# Substitutions in a minibinder against a methylated-DNA--protein-cysteine methyltransferase

A binder at this site must cover a chemically mixed surface, where aromatic and aliphatic side chains lie among glutamates and other polar groups on strands, helices and a loop. The problem is to shield the nonpolar parts from water without leaving buried polar groups unpaired. The target is the inducible methylated-DNA--protein-cysteine methyltransferase of Candidatus Ornithobacterium hominis, possibly one domain of it, and the binder is a helical protein of 69 residues. All structures and binding outcomes described here are computed, and none has been measured.

Target sequence: MQVFTHFIHSPMGEIFAAATSHSVIYLQFYDEEKITKAFPYYLSQKKAEYIQQKNEILMLLEIQLQAYFDKKLQKFDIPTQTFGKAFQVKIWEDLHEINYGERCSYKNLTSKNHPPEKVRAVASAVAKNPILILHPCHRVVGNDGSLTCYAGKIWRKEKLLQLESTAAPLSLFYFF

Starting binder sequence: PTKEDLKILKEARKEIKKLGKEIKKPKNGSPAFIKIGHKLHKAKRKVKDPELRKEIQKLIEKINKEKNQ

The starting design meets the target through its second and third helices. Each trial makes one substitution in the binder and is compared with the baseline, the best design up to that point.

Trial 1. F33L replaces an aromatic ring in the second helix with a smaller, branched side chain. Binder F33 rests against target Y50 and Q52, and its backbone forms a hydrogen bond with Q52. The substitution is predicted to be tolerated, with little change, and the baseline stands. Leucine keeps the same contacts. Elsewhere, binder I34 gains target F16 and Y30, while binder N28 loses target Y50. In this background, a nonpolar side chain of moderate size appears to be enough at position 33.

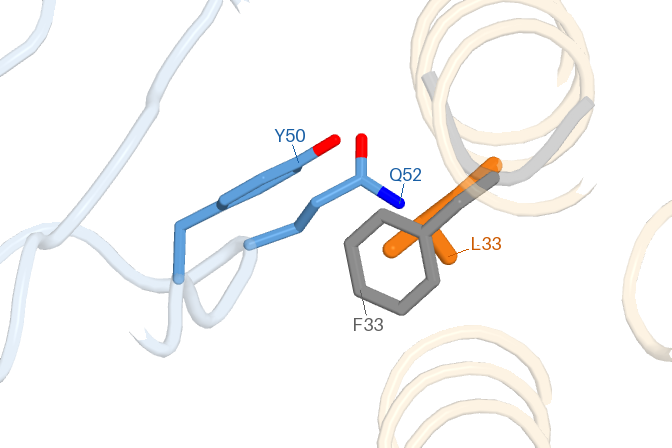
F33L beside target Y50 and Q52, with the old side chain in gray, the new one in orange and target residues in blue. In every panel, a dashed line is a polar contact in that particular model; the description keeps to bonds found in a majority of the models.

Trial 2. R45F exchanges a positive charge for an aromatic ring farther along the second helix, where binder R45 lies against target H9 and forms a hydrogen bond with it. Predicted binding is much stronger, and R45F is carried forward. The phenylalanine only grazes H9, but contacts shift elsewhere. Binder S30 now meets target P40 and Y50, and binder F33 reaches target I51. Binder N28 lets go of target Y50, and the backbone bond from binder F33 to target Q52 is lost. Since the new ring touches so little, the gain may come from removing the arginine and letting the helix settle differently.

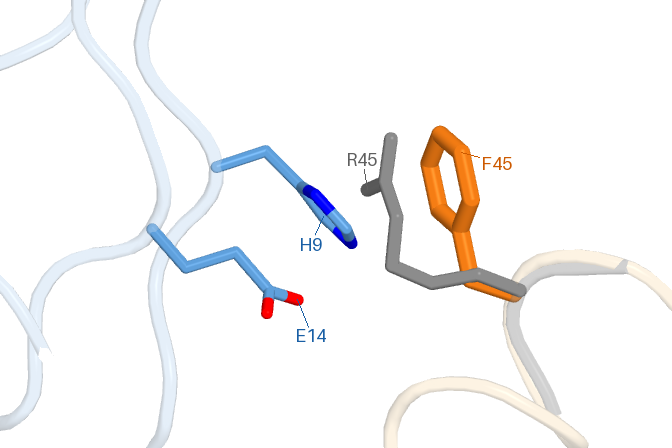
R45F with target H9 and E14.

Trial 3. H38R puts a longer, charged side chain in the middle of the second helix. Binder H38 sits against target F7, Y30 and E14, and forms a hydrogen bond with E14. The variant scores far below the baseline and is set aside. Arginine still touches F7 and Y30 and makes a salt bridge with E14, and another bridge appears between binder K35 and target E32. However, binder S30, F33 and G37 lose their respective contacts with target Y50, I51 and Q52. The extra length probably displaces the helix, at a cost that the salt bridges do not repay.

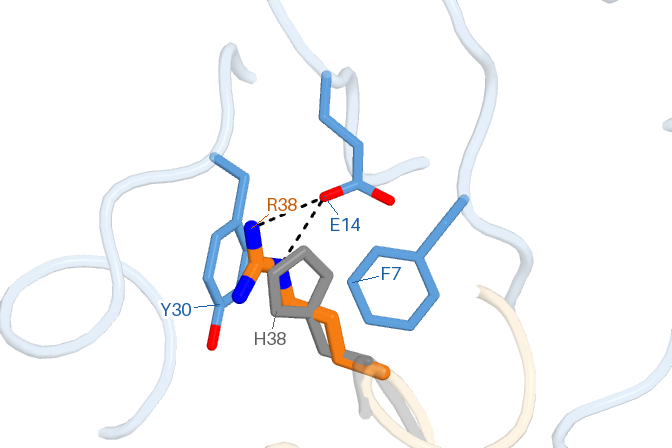
H38R with target F7, E14 and Y30.

Trial 4. K48T shortens and neutralizes a binder loop residue that has no persistent contact with the target. The variant scores about level with the baseline and is not retained. Threonine also stays clear of the target, and the only new contact is a distant one between binder N68 and target E49. A side chain outside the interface presumably has little to gain or lose.

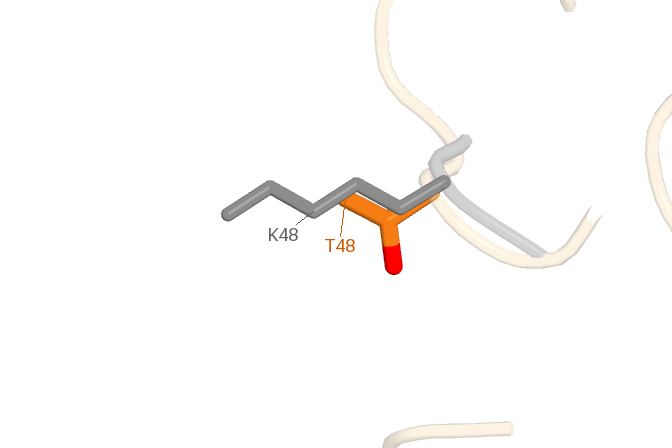
K48T, with no target residue near enough to be drawn.

Trial 5. K35R keeps a positive charge in the second helix but spreads it over a guanidinium group. Binder K35 lies along target E32 and T36. Predicted binding is essentially unchanged, so lysine stays. Arginine touches E32 without forming a salt bridge and no longer meets T36. This suggests that the T36 contact contributes little and that either basic residue can sit beside the glutamate.

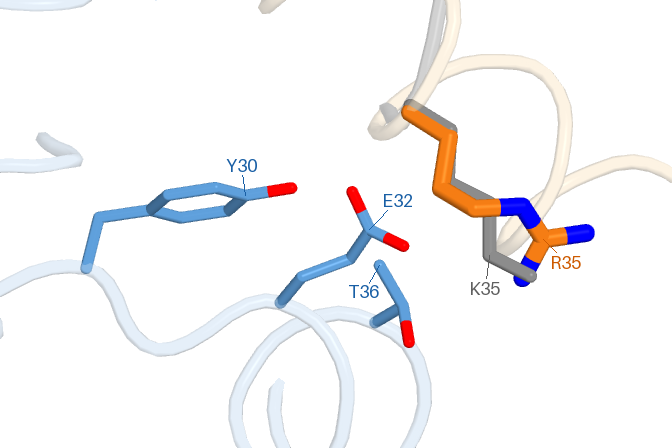
K35R with target Y30, E32 and T36.

Trial 6. H38M introduces a flexible, nonpolar side chain where the binder's histidine touches target F7 and Y30 and bonds to E14. The substitution is expected to reduce affinity sharply and is discarded. The modelled complex is too uncertain for new contacts to be assigned. Methionine could suit the aromatic neighbors, but it cannot donate a hydrogen bond to E14. Taken with trial 3, this suggests that the position needs both a polar group and a compact shape.

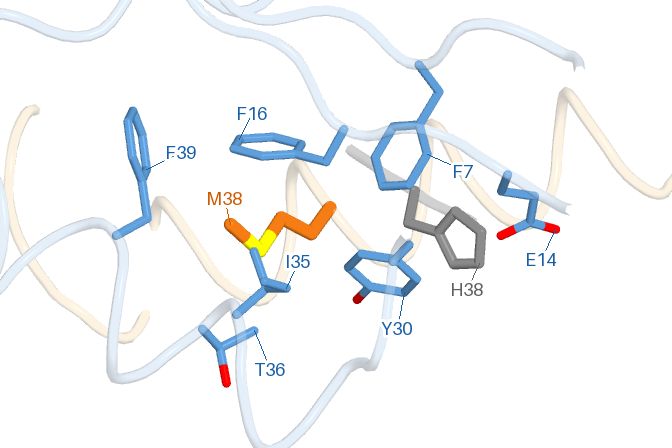
H38M among target F7, E14, F16, Y30, I35, T36 and F39.

Trial 7. I34Y places a large phenolic side chain in the second helix. In the baseline, binder I34 nestles among target F16, Y30, T36, F39 and P40, a largely nonpolar cluster. The variant is expected to be a far weaker binder, and isoleucine is kept. No reliable binding arrangement emerges. The ring is probably too large for the space, and its hydroxyl may be buried without a partner.

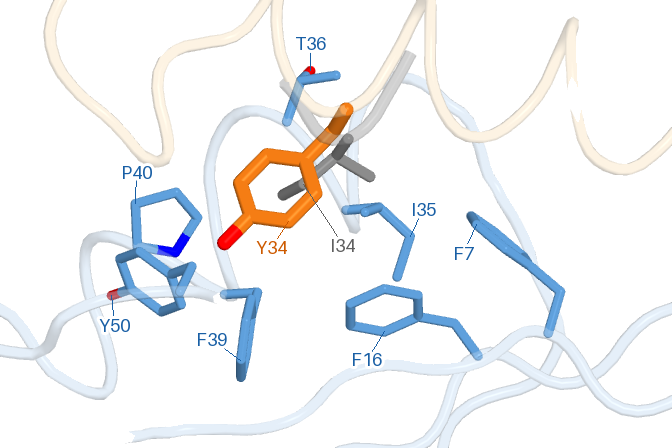
I34Y among target F7, F16, I35, T36, F39, P40 and Y50.

Trial 8. H38I sets a short, branched hydrocarbon in place of the binder's imidazole, which contacts target F7, E14 and Y30. It is predicted to be severely damaging and is not adopted. The binder's position on the target cannot be established with confidence. Like methionine, isoleucine offers nothing to the E14 carboxylate. Histidine is probably favored because one small, flat ring can both lie against aromatic residues and donate a hydrogen bond.

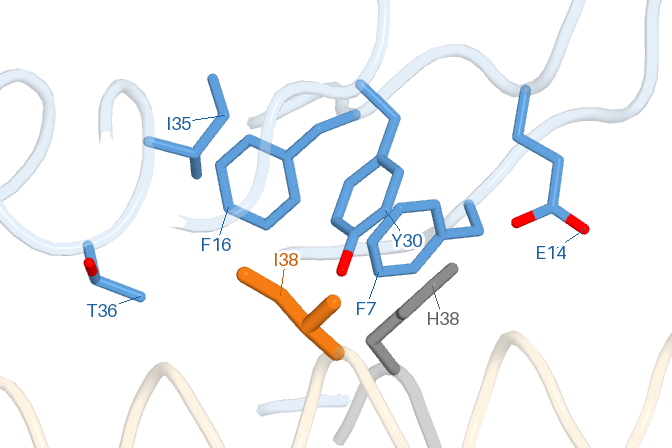
H38I among target F7, E14, F16, Y30, I35 and T36.

Trial 9. G37M adds a side chain where the second helix has none. Binder G37 engages target Q52 through a backbone hydrogen bond. Predicted binding is far weaker, and the baseline is unchanged. The prediction yields no dependable complex to inspect. Glycine usually costs a helix some stability, but here it likely lets the backbone approach Q52 closely, leaving no room for methionine.

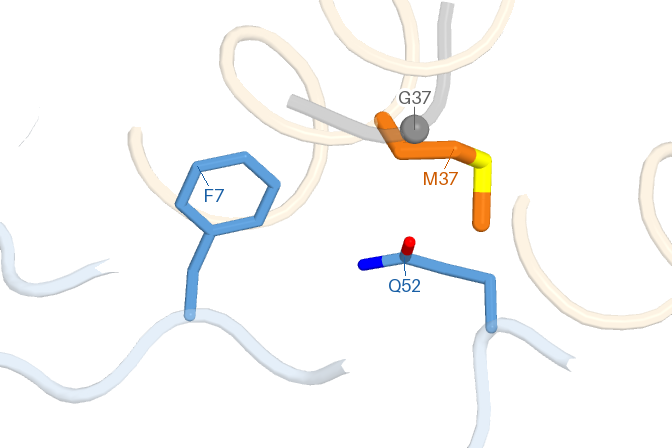
G37M with target F7 and Q52.

Trial 10. F33H swaps the phenyl ring for a smaller, polar one. In the current baseline, binder F33 covers target Y50, I51 and Q52. The variant scores well below the baseline, a large loss, and is dropped. Histidine gives up the side-chain contacts with this strand and makes only a backbone hydrogen bond to Q52. Binder N28 and H41 gain bonds to the target backbone, but binder S30 loses target P40 and Y50, and binder I34 loses target F39. Given that leucine is tolerated in the starting design, nonpolar character seems to matter more here than a ring.

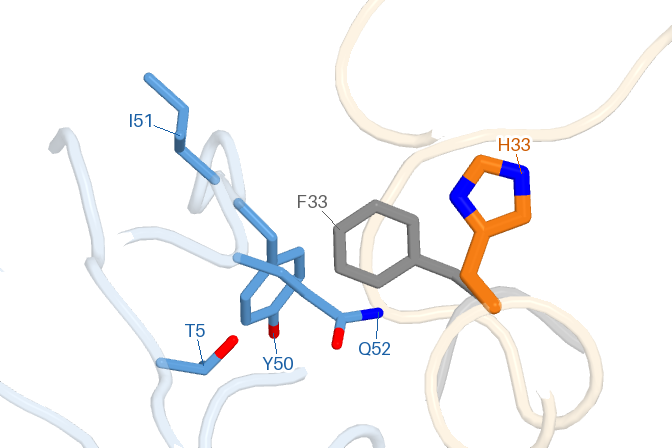
F33H with target T5, Y50, I51 and Q52.

Trial 11. I34F introduces an aromatic ring with no hydroxyl where the binder's isoleucine meets target F16, Y30, T36, F39 and P40. The substitution is expected to reduce affinity and is not kept. Phenylalanine stays in the cluster, losing target Y30 and reaching target I35 and Y50. Binder N28 returns to target Y50, while binder S30 and F33 lose the contacts gained in trial 2. Bulk alone therefore seems to shift the helix unfavorably, and the hydroxyl may account for the larger penalty with tyrosine.

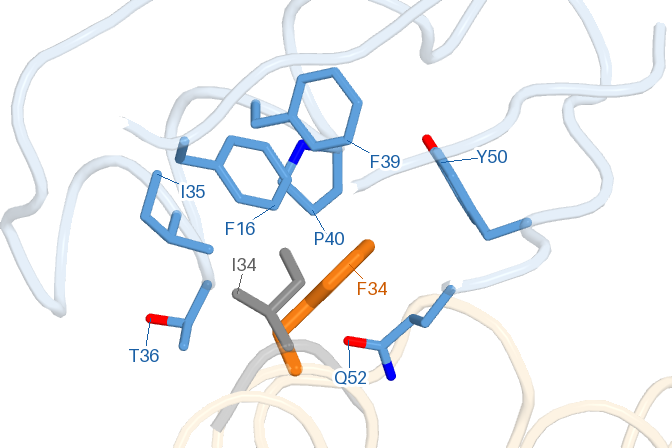
I34F among target F16, I35, T36, F39, P40, Y50 and Q52.

Trial 12. F33W enlarges the binder ring that rests on target Y50, I51 and Q52. The variant is expected to be a weaker binder, so phenylalanine remains. Tryptophan keeps these neighbors and adds a backbone hydrogen bond to Q52, and binder N28 and H41 bond to the target backbone. However, binder S30 separates from target P40 and Y50, and binder G37 loses its bond to target Q52. The indole appears to cover the strand at the expense of the close fit on either side.

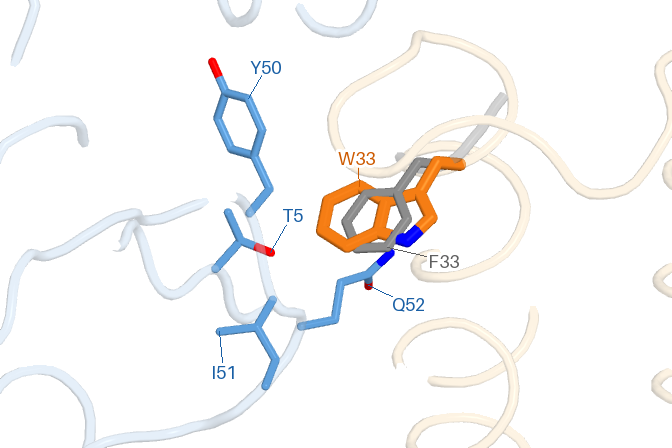
F33W with target T5, Y50, I51 and Q52.

Trial 13. N64I replaces an amide with a hydrocarbon in the third helix. Binder N64 touches target I51 and Q52 and forms a hydrogen bond with the Q52 backbone. The variant scores far below the baseline and is left behind. Its placement is too doubtful to describe. Backbone groups at a strand's edge need partners once a binder shuts out water, and isoleucine cannot provide one. Its branched shape may also fit poorly.

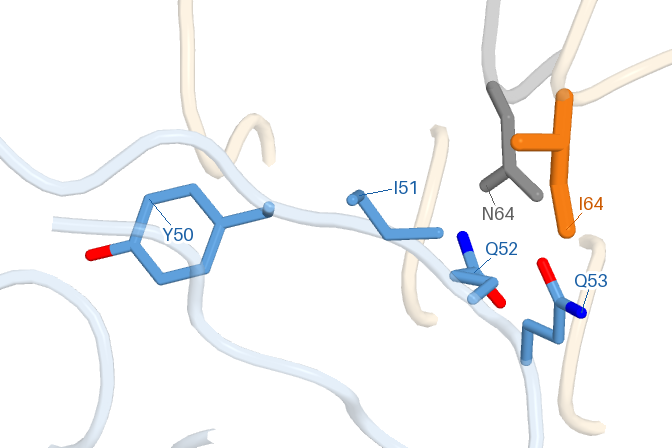
N64I with target Y50, I51, Q52 and Q53.

Trial 14. F45T puts a small, polar residue in place of the binder ring that lightly brushes target H9. The substitution is expected to enhance affinity, and it becomes the baseline. Threonine makes no lasting contact with the target. Binder H41 gains a hydrogen bond to the backbone of target F7, and binder N64 no longer rests against target Q52, although it still bonds to that residue's backbone. From arginine through phenylalanine to threonine, predicted binding strengthens as contact with H9 fades. A smaller side chain may let this end of the helix sit closer, though the contacts do not establish the cause.

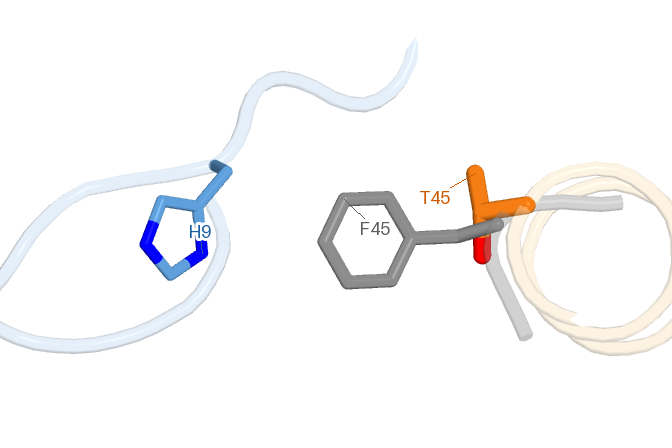
F45T with target H9.

Trial 15. I34Y is now made in the baseline carrying T45, where binder I34 still contacts target F16, Y30, T36, F39 and P40. Predicted binding is much weaker, and the substitution is not carried forward. As in trial 7, no trustworthy complex results. The change at position 45 apparently does nothing to make room for tyrosine in this cluster.

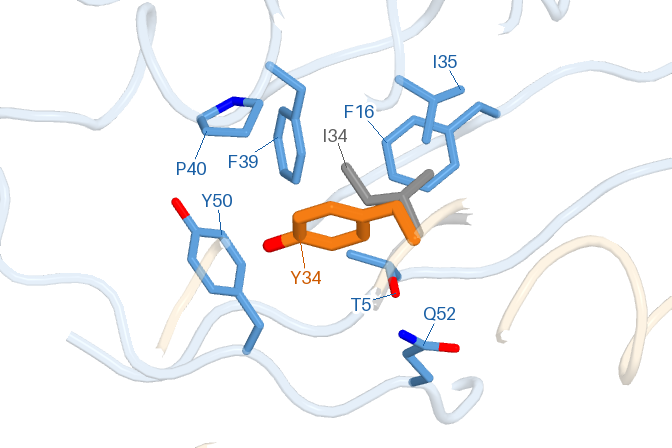
I34Y in the T45 background, among target T5, F16, I35, F39, P40, Y50 and Q52.

The best design overall comes from trial 14 and differs from the start only by R45T. Its predicted binding is far stronger than that of the starting design, and its interface is modelled with confidence.

Final binder sequence: PTKEDLKILKEARKEIKKLGKEIKKPKNGSPAFIKIGHKLHKAKTKVKDPELRKEIQKLIEKINKEKNQ

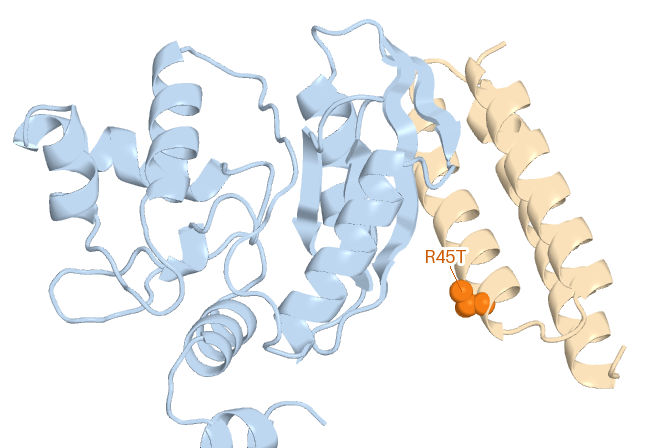
The final complex, with the target in pale blue, the binder in pale orange and the side chain changed by R45T as orange spheres.

The predictions favor a closely seated second helix whose side chains match the space available. Binder position 34 is best served by isoleucine in the cluster of target F16, Y30, T36, F39 and P40. Position 33 calls for a medium-sized nonpolar residue over target Y50 to Q52, such as phenylalanine or, in the starting background, leucine. Glycine at 37 appears to permit a close approach to target Q52. The favored polar anchors are binder H38, paired with target E14 beside F7 and Y30, and binder N64, paired with the backbone of target Q52. Binder S30, P31, H41, I60 and N68 complete the modelled interface but are not varied.

At binder position 45, small, neutral threonine is preferred, while positions 35 and 48 accept the substitutions tried. The predictions argue against aromatic rings at 34, histidine or tryptophan at 33, a bulky side chain at 37, and nonpolar replacements at 38 or 64. They also disfavor arginine at 38 and 45, even though it makes a salt bridge or hydrogen bond there. On this surface, an added polar contact seems to be worth less than the fit of the helix as a whole.